# Side-chain edits in an antibody Fv against a Bacillota DUF951 protein

Target, a DUF951 domain-containing protein from Bacillota: MAYLKVDIGDIVNMKKPHPCGSKEWEVLRIGADFRIRCRGCGHTVMIARPKFMKAVRGVVTKVADRDDFAPPTDHSFPADDAAQN

Starting antibody Fv: VH: QVQLVQSGGEVKKPGASVKVSCKASGYTYIDDLFSWVRQAPGQGLEWMGWIRPYDGVTKYAQKVQGRVSMTIDTHTSTANMELRSLRSDDTAVYYCAKSLLPTAENKSLQGKIVWGQGTTVTVSS VL: DVVMTQSPLSLPVTLGQPASISCRSSQSIVASSGYTYLSWFQQRPGQSPRRLIYKVSRRISGVPDRFSGSGSGTDFTLKISRVEAEDVGVYYCMQRFQEPLTFGGGTKVEIK

Predicted structure:
Amino acid sequence: MAYLKVDIGDIVNMKKPHPCGSKEWEVLRIGADFRIRCRGCGHTVMIARPKFMKAVRGVVTKVADRDDFAPPTDHSFPADDAAQN
Amino acid sequence: QVQLVQSGGEVKKPGASVKVSCKASGYTYIDDLFSWVRQAPGQGLEWMGWIRPYDGVTKYAQKVQGRVSMTIDTHTSTANMELRSLRSDDTAVYYCAKSLLPTAENKSLQGKIVWGQGTTVTVSS
Amino acid sequence: DVVMTQSPLSLPVTLGQPASISCRSSQSIVASSGYTYLSWFQQRPGQSPRRLIYKVSRRISGVPDRFSGSGSGTDFTLKISRVEAEDVGVYYCMQRFQEPLTFGGGTKVEIK
């Protein structure tokens, strides 16, 4: 499995839905534990990194591409599209 | 399918206030911004600000700071923008807008924005 | 504030011919990531705006491939390779690099 890079503010898709029916979560904190918030109902949980990595299906939206009427959140590295502008 | 439906047009006198509503349908996410953009007659687009539904945090353009209030009723999925102390140069069409977020099932939403139909506000003596 | 300057203000075109619209920012709008957050919007007569392109050159799904965006730094271009009747309207560039978010003054495309 390729390494999955997850940044604070990314929207991720989980393998199993939350009881509210949504599979999409916002990443609020990273580290040994992730803090994530369900996009369907707003419920927030803490999940250990190994368990998160097993539960996550992938990144749906990178943080820099959210909310097109607010400035993007920068992070320290070029994303895959840096050469394209 | 997400739709934004705005309240009807209004004619106001200088010094009055106006409230424009924007009701979202087909939308379940609580953390996406409701943004407001206006367009004076024959002019370009001007960003006014946004409100975040999750916690009610707002950001206003400096030009309207102090005269504008943006609120949201999350029960009805309705954003409201109130502009006070109206002047003739506030005559414009007022739009609400939201970014659509892609899902794993529908990545074609990437970069799409939904706009309300616009609300004409006319400020005249 | 970042000022977005468009030219021309009015662009009469013949059906089937190319059109080119320029947008210049008053300062660099390239983020530290290397991305440029520059969008193009179309507003048909009597309608709300719609986004055509984001990140300089990324076409929104459903936008015809006759629309293309290019540029870097402070100079950006929207091209329509073969203008169709439905392309009549006003085109705006927008930056979301920093607040306040700003639009260009618009370029009116009309059929001559």

The site has two main parts. One is an acidic stretch of the target from Ala64 to Asp74, whose central loop places Phe69 among side chains from both antibody chains. The other centers on the target's Arg37, Arg39 and Glu24, which face the heavy-chain loops. Numbering is sequential along each chain rather than following an antibody scheme. Binder residues are marked heavy or light, and unmarked residues belong to the target.

All structures and effects described here are computational predictions, not measurements. Each mutant is built on the best design so far and compared with it.

## CDR-L3 and CDR-H1 along the acidic stretch

The light F97L mutant outperforms the starting design in silico. Both the aromatic ring and the smaller leucine only graze Pro71 and Pro72, so contacts at this CDR-L3 position do not explain the gain. Elsewhere, heavy Ile30 forms a backbone hydrogen bond with Arg39 and heavy Val37 meets Phe69, suggesting that the Fv settles slightly differently. The edit is carried forward.

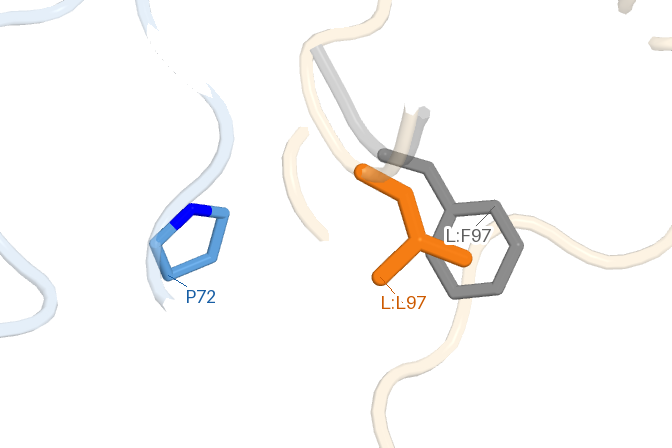
Light F97L beside target Pro72, with the old side chain in gray, the new one in orange and the target in blue. Only one of the repeated predictions is pictured each time, with dashes for its possible hydrogen bonds; the text follows the consensus of the predictions, so the two can differ.

Heavy L33K leaves predicted affinity essentially unchanged. In CDR-H1, the leucine rests against Asp67, whereas the lysine forms a salt bridge with Asp68 and lies against Ala70. A positive charge suits this acidic loop, but pairing charges also costs them some hydration, which may cancel the benefit. The edit is not kept.

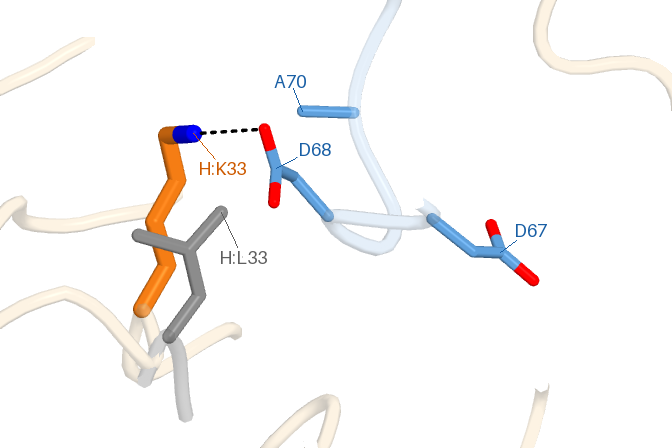
Heavy L33K with target Asp67, Asp68 and Ala70.

Light E99A ranks level with the best design so far. The glutamate lies against Pro71 but brings its negative charge close to Asp74. Alanine removes that repulsion along with most of the proline contact, and heavy Lys59 now pairs with Asp74. These changes plausibly offset one another, and the glutamate stays.

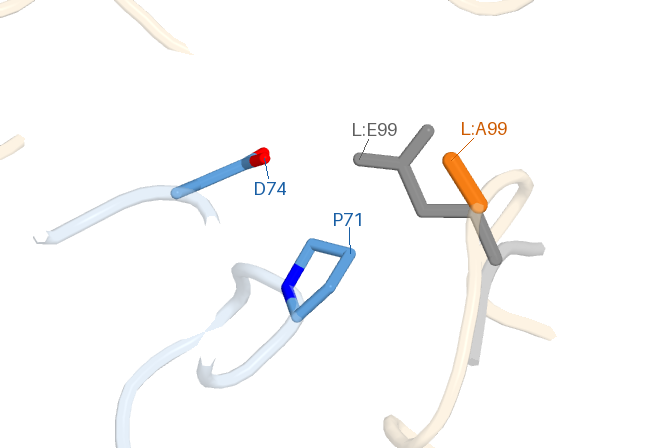
Light E99A near target Pro71 and Asp74.

## The heavy-chain loops and neighboring CDR-L2

Heavy S99D is computed to be strongly unfavorable. The serine in CDR-H3 hydrogen-bonds to the backbone of Asp68. With aspartate, the complex cannot be modelled reliably, so its contacts are unknown. A larger, negatively charged group beside Asp67 and Asp68 is a likely problem, and serine is retained.

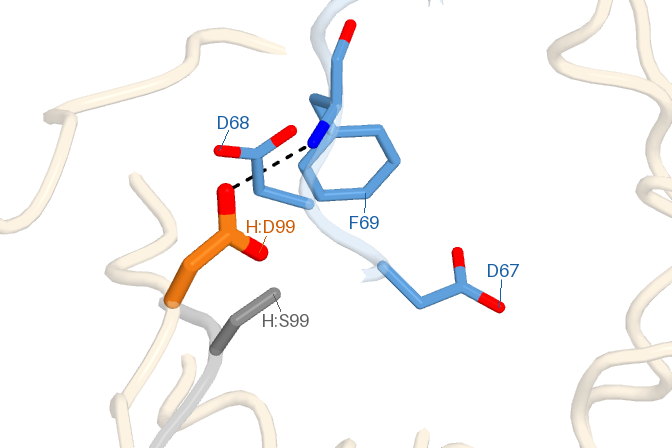
Heavy S99D with target Asp67, Asp68 and Phe69.

The mutant combining heavy R52G and heavy P102T ranks lower. In CDR-H2, the arginine lies against Phe77, while glycine makes no consistent contact. In CDR-H3, the proline only brushes Val60 and Thr61, whereas threonine hydrogen-bonds to Thr61 and, through its backbone, to Arg39. Heavy Asp32 also loses its salt bridge with Arg39. Both edits allow more backbone flexibility, which may outweigh the new bonds, but their effects cannot be separated. Neither is kept.

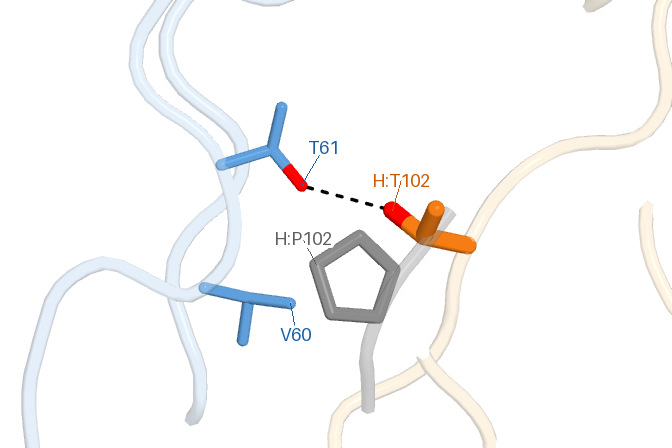
Heavy P102T beside target Val60 and Thr61.

For heavy L101P, the predicted effect on binding is negligible. The leucine makes only glancing contact with Arg39, Thr61 and Arg66, and the proline only with Arg39. Other CDR-H3 residues reach Asn13, Val59 and Asp65 without improving the ranking. This loosely engaged position appears tolerant, and it remains leucine.

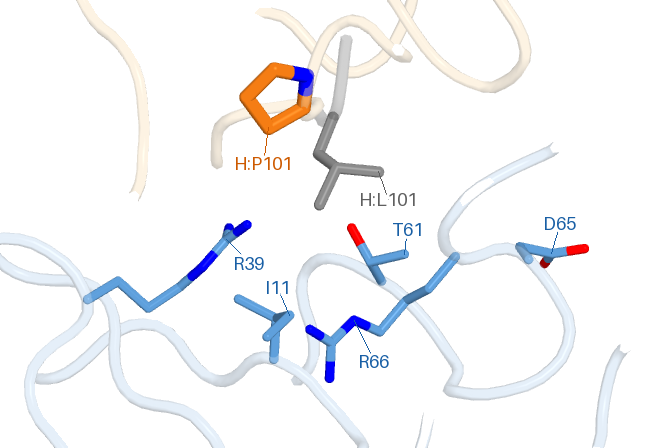
Heavy L101P with target Ile11, Arg39, Thr61, Asp65 and Arg66.

Light K55R performs about the same in silico as the best design so far. Lysine and arginine each form a salt bridge from CDR-L2 to Asp65, so the charge pairing is conserved. Some heavy-chain contacts around Glu24 and Arg39 shift, with no evident net benefit. The edit is set aside.

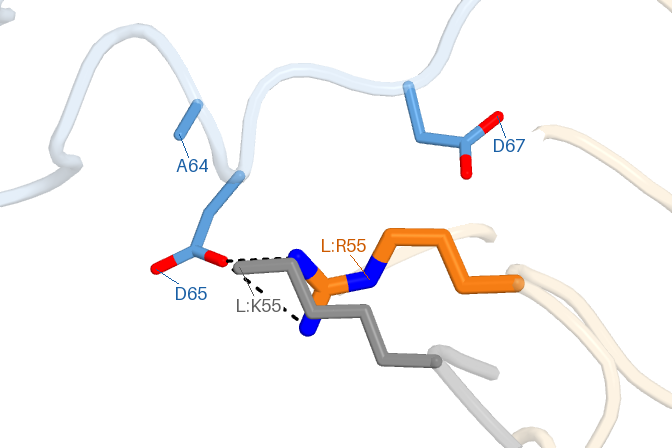
Light K55R with target Ala64, Asp65 and Asp67.

Heavy S99K is expected to reduce affinity. The serine's hydrogen bond to the Asp68 backbone gives way to a complex too uncertain to interpret. Lysine complements the loop's charge, so the result suggests that charge alone is not the issue and that room is limited. The edit is discarded.

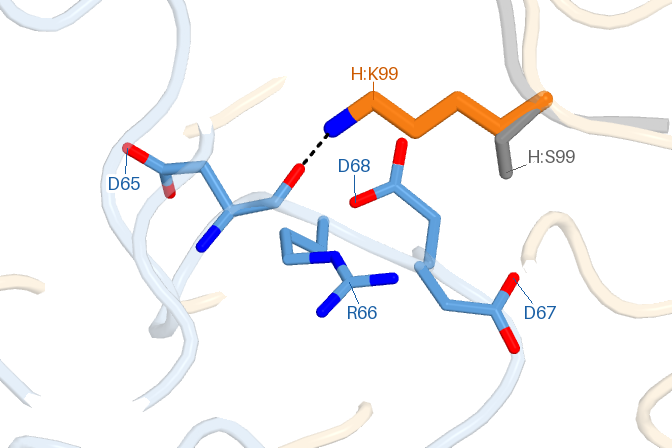
Heavy S99K with target Asp65, Arg66, Asp67 and Asp68.

The heavy S99H mutant underperforms in silico. Histidine moves the hydrogen bond from the backbone of Asp68 to that of Asp67 and presses against both residues, while heavy Val37 loses contact with Phe69. The ring may keep the target loop from seating fully. Aspartate, lysine and histidine differ in charge but are all larger than serine, so size is the simplest shared explanation. Serine stays.

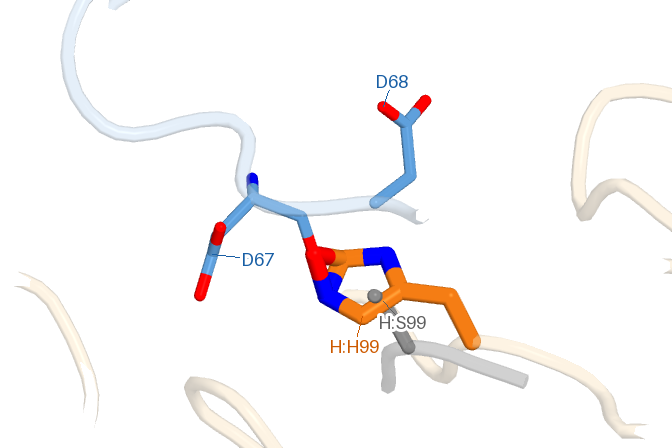
Heavy S99H against target Asp67 and Asp68.

## CDR-H1 and CDR-L1

Together, heavy D32P and heavy L33K are predicted to boost binding. The proline gives up the aspartate's salt bridge with Arg39 and only skims Asp68. The lysine trades the leucine's contact with Asp67 for salt bridges to Asp68 and Asp74, a backbone hydrogen bond to Asp68, and packing against Asp68 and Ala70. Because heavy L33K alone makes no difference, the proline evidently matters, perhaps by stiffening the loop or removing a negative charge near the acidic stretch. It is not tested without the lysine, and both edits are carried forward.

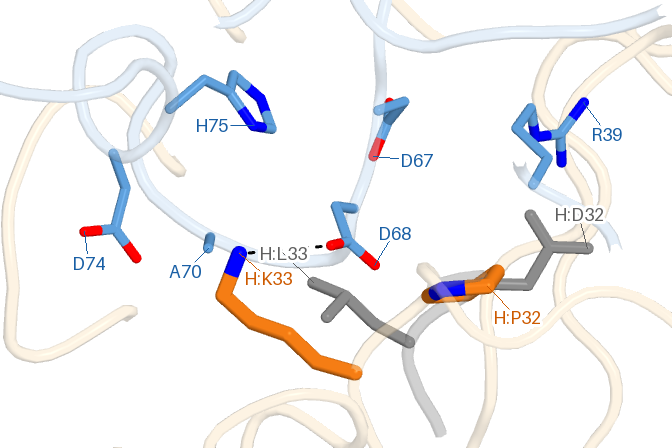
Heavy D32P and heavy L33K with target Arg39, Asp67, Asp68, Ala70, Asp74 and His75.

Pairing heavy I30L with heavy G56S has no clear effect on the ranking. Leucine preserves the isoleucine's backbone hydrogen bond with Arg39, but lies against Gly40 and Cys41 instead of Cys41 and Gly42. Neither glycine nor serine at heavy position 56 engages the target consistently, and heavy Trp50 loses contact with Asp74. The pair is not adopted.

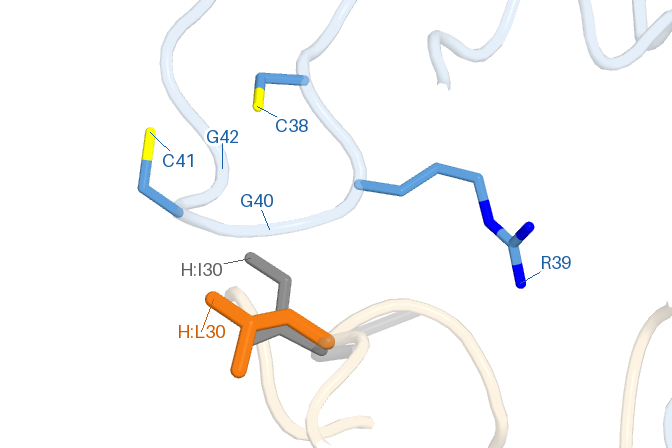
Heavy I30L beside the target segment from Cys38 to Gly42.

Light Y37I is computed to be favorable. Tyrosine and isoleucine both rest on Pro72, so a compact aliphatic group suffices for this CDR-L1 contact. Light Arg96 now reaches Phe69 and heavy Ala104 reaches Asn13, although light Leu101 leaves Ala70. Heavy Asp31 also no longer sits near the like-charged Glu26. The benefit may come from these indirect adjustments, and the edit joins the best design so far.

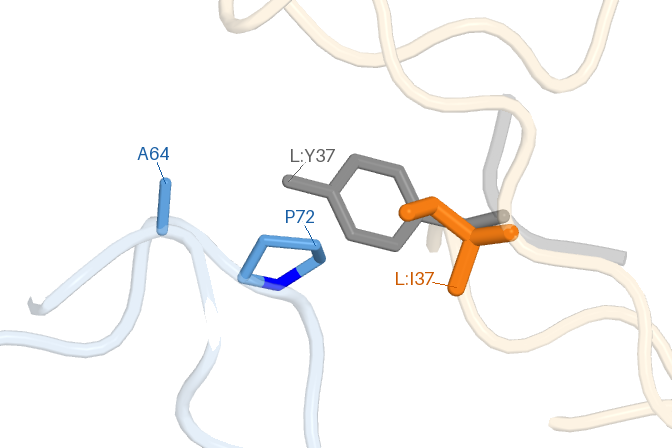
Light Y37I with target Ala64 and Pro72.

Heavy I30L on its own is predicted to diminish binding. The backbone bond with Arg39 again survives, and the side chain again shifts from Gly42 toward Gly40. These contacts do not explain why the edit is costly here but the earlier pair is not. That mutant has both heavy Ser56 and light Tyr37, so either difference could matter. Isoleucine is retained.

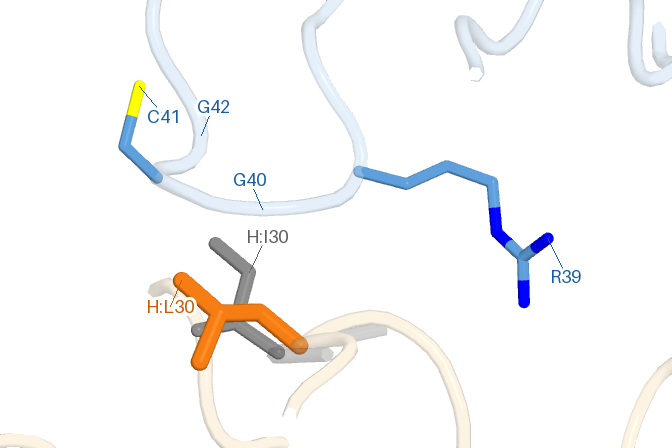
Heavy I30L with target Arg39, Gly40, Cys41 and Gly42.

With heavy K33V, the design ranks lower. The lysine's salt bridges to Asp68 and Asp74 disappear, as does its backbone hydrogen bond to Asp68, and valine makes only slight contact with Phe69 and Ala70. Light Arg96 also leaves Phe69. Since leucine matches lysine before heavy Pro32 is introduced, the loss may reflect valine's short reach as well as its lack of charge. Lysine stays.

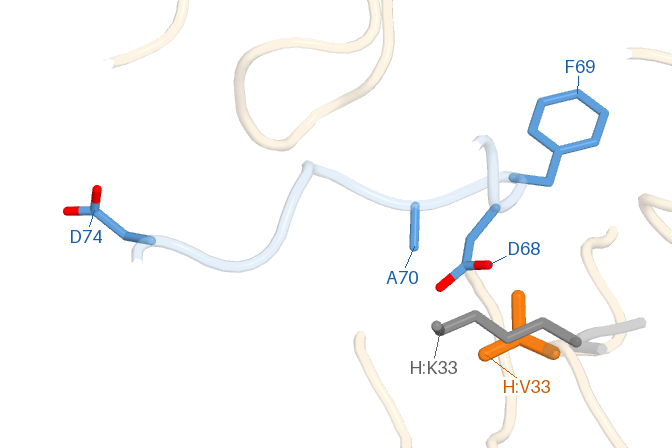
Heavy K33V with target Asp68, Phe69, Ala70 and Asp74.

## CDR-L2 at Asp65

In the current background, light K55R is expected to enhance affinity. Arginine maintains the lysine's salt bridge with Asp65, and light Tyr35 now also lies against that aspartate. The same edit is neutral before heavy D32P, heavy L33K and light Y37I are present, so its value appears to depend on context. The broad guanidinium group may help hold Asp65 where the tyrosine can meet it. The edit is kept.

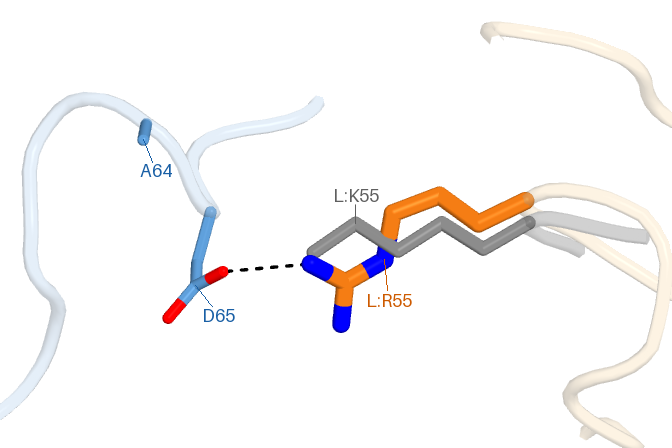
Light K55R with target Ala64 and Asp65.

## The resulting interface

The best design overall carries heavy D32P and L33K with light Y37I, K55R and F97L. It ranks far higher than the starting Fv, and its interface is predicted with confidence.

Its sequence: VH: QVQLVQSGGEVKKPGASVKVSCKASGYTYIDPKFSWVRQAPGQGLEWMGWIRPYDGVTKYAQKVQGRVSMTIDTHTSTANMELRSLRSDDTAVYYCAKSLLPTAENKSLQGKIVWGQGTTVTVSS VL: DVVMTQSPLSLPVTLGQPASISCRSSQSIVASSGYTILSWFQQRPGQSPRRLIYRVSRRISGVPDRFSGSGSGTDFTLKISRVEAEDVGVYYCMQRLQEPLTFGGGTKVEIK

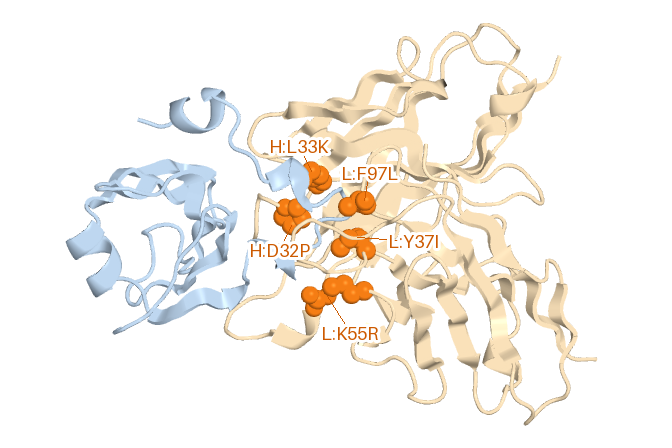
The whole final complex, with the target in pale blue, the binder in pale orange and side chains that differ from the start as orange spheres.

## What the predictions favor

The modelled interface centers on Phe69, enclosed by heavy Ser35, Val37, Ala97, Ile113 and Trp115 and light Met94, Arg96 and Leu101. This largely hydrophobic pocket is not probed by any edit. Around it, positive side chains meet the target's aspartates: light Arg55 pairs with Asp65, light Arg51 and Arg96 with Asp67, and heavy Lys33 with Asp68. On the other part of the site, heavy Ile30 and Asp31 hold Arg39, and heavy Tyr54 meets Arg37.

The predictions favor a small hydroxyl side chain at heavy 99, lysine at heavy 33 following proline at heavy 32, and isoleucine at heavy 30. They also favor aliphatic over aromatic residues at light 37 and 97, near Pro72, and arginine at light 55 once the other edits are in place. They disfavor larger residues at heavy 99, especially aspartate, as well as valine at heavy 33 and the joint replacement of heavy Arg52 and Pro102 with glycine and threonine. Complementary charge appears to help only where the side chain has room and its neighbors support the pairing.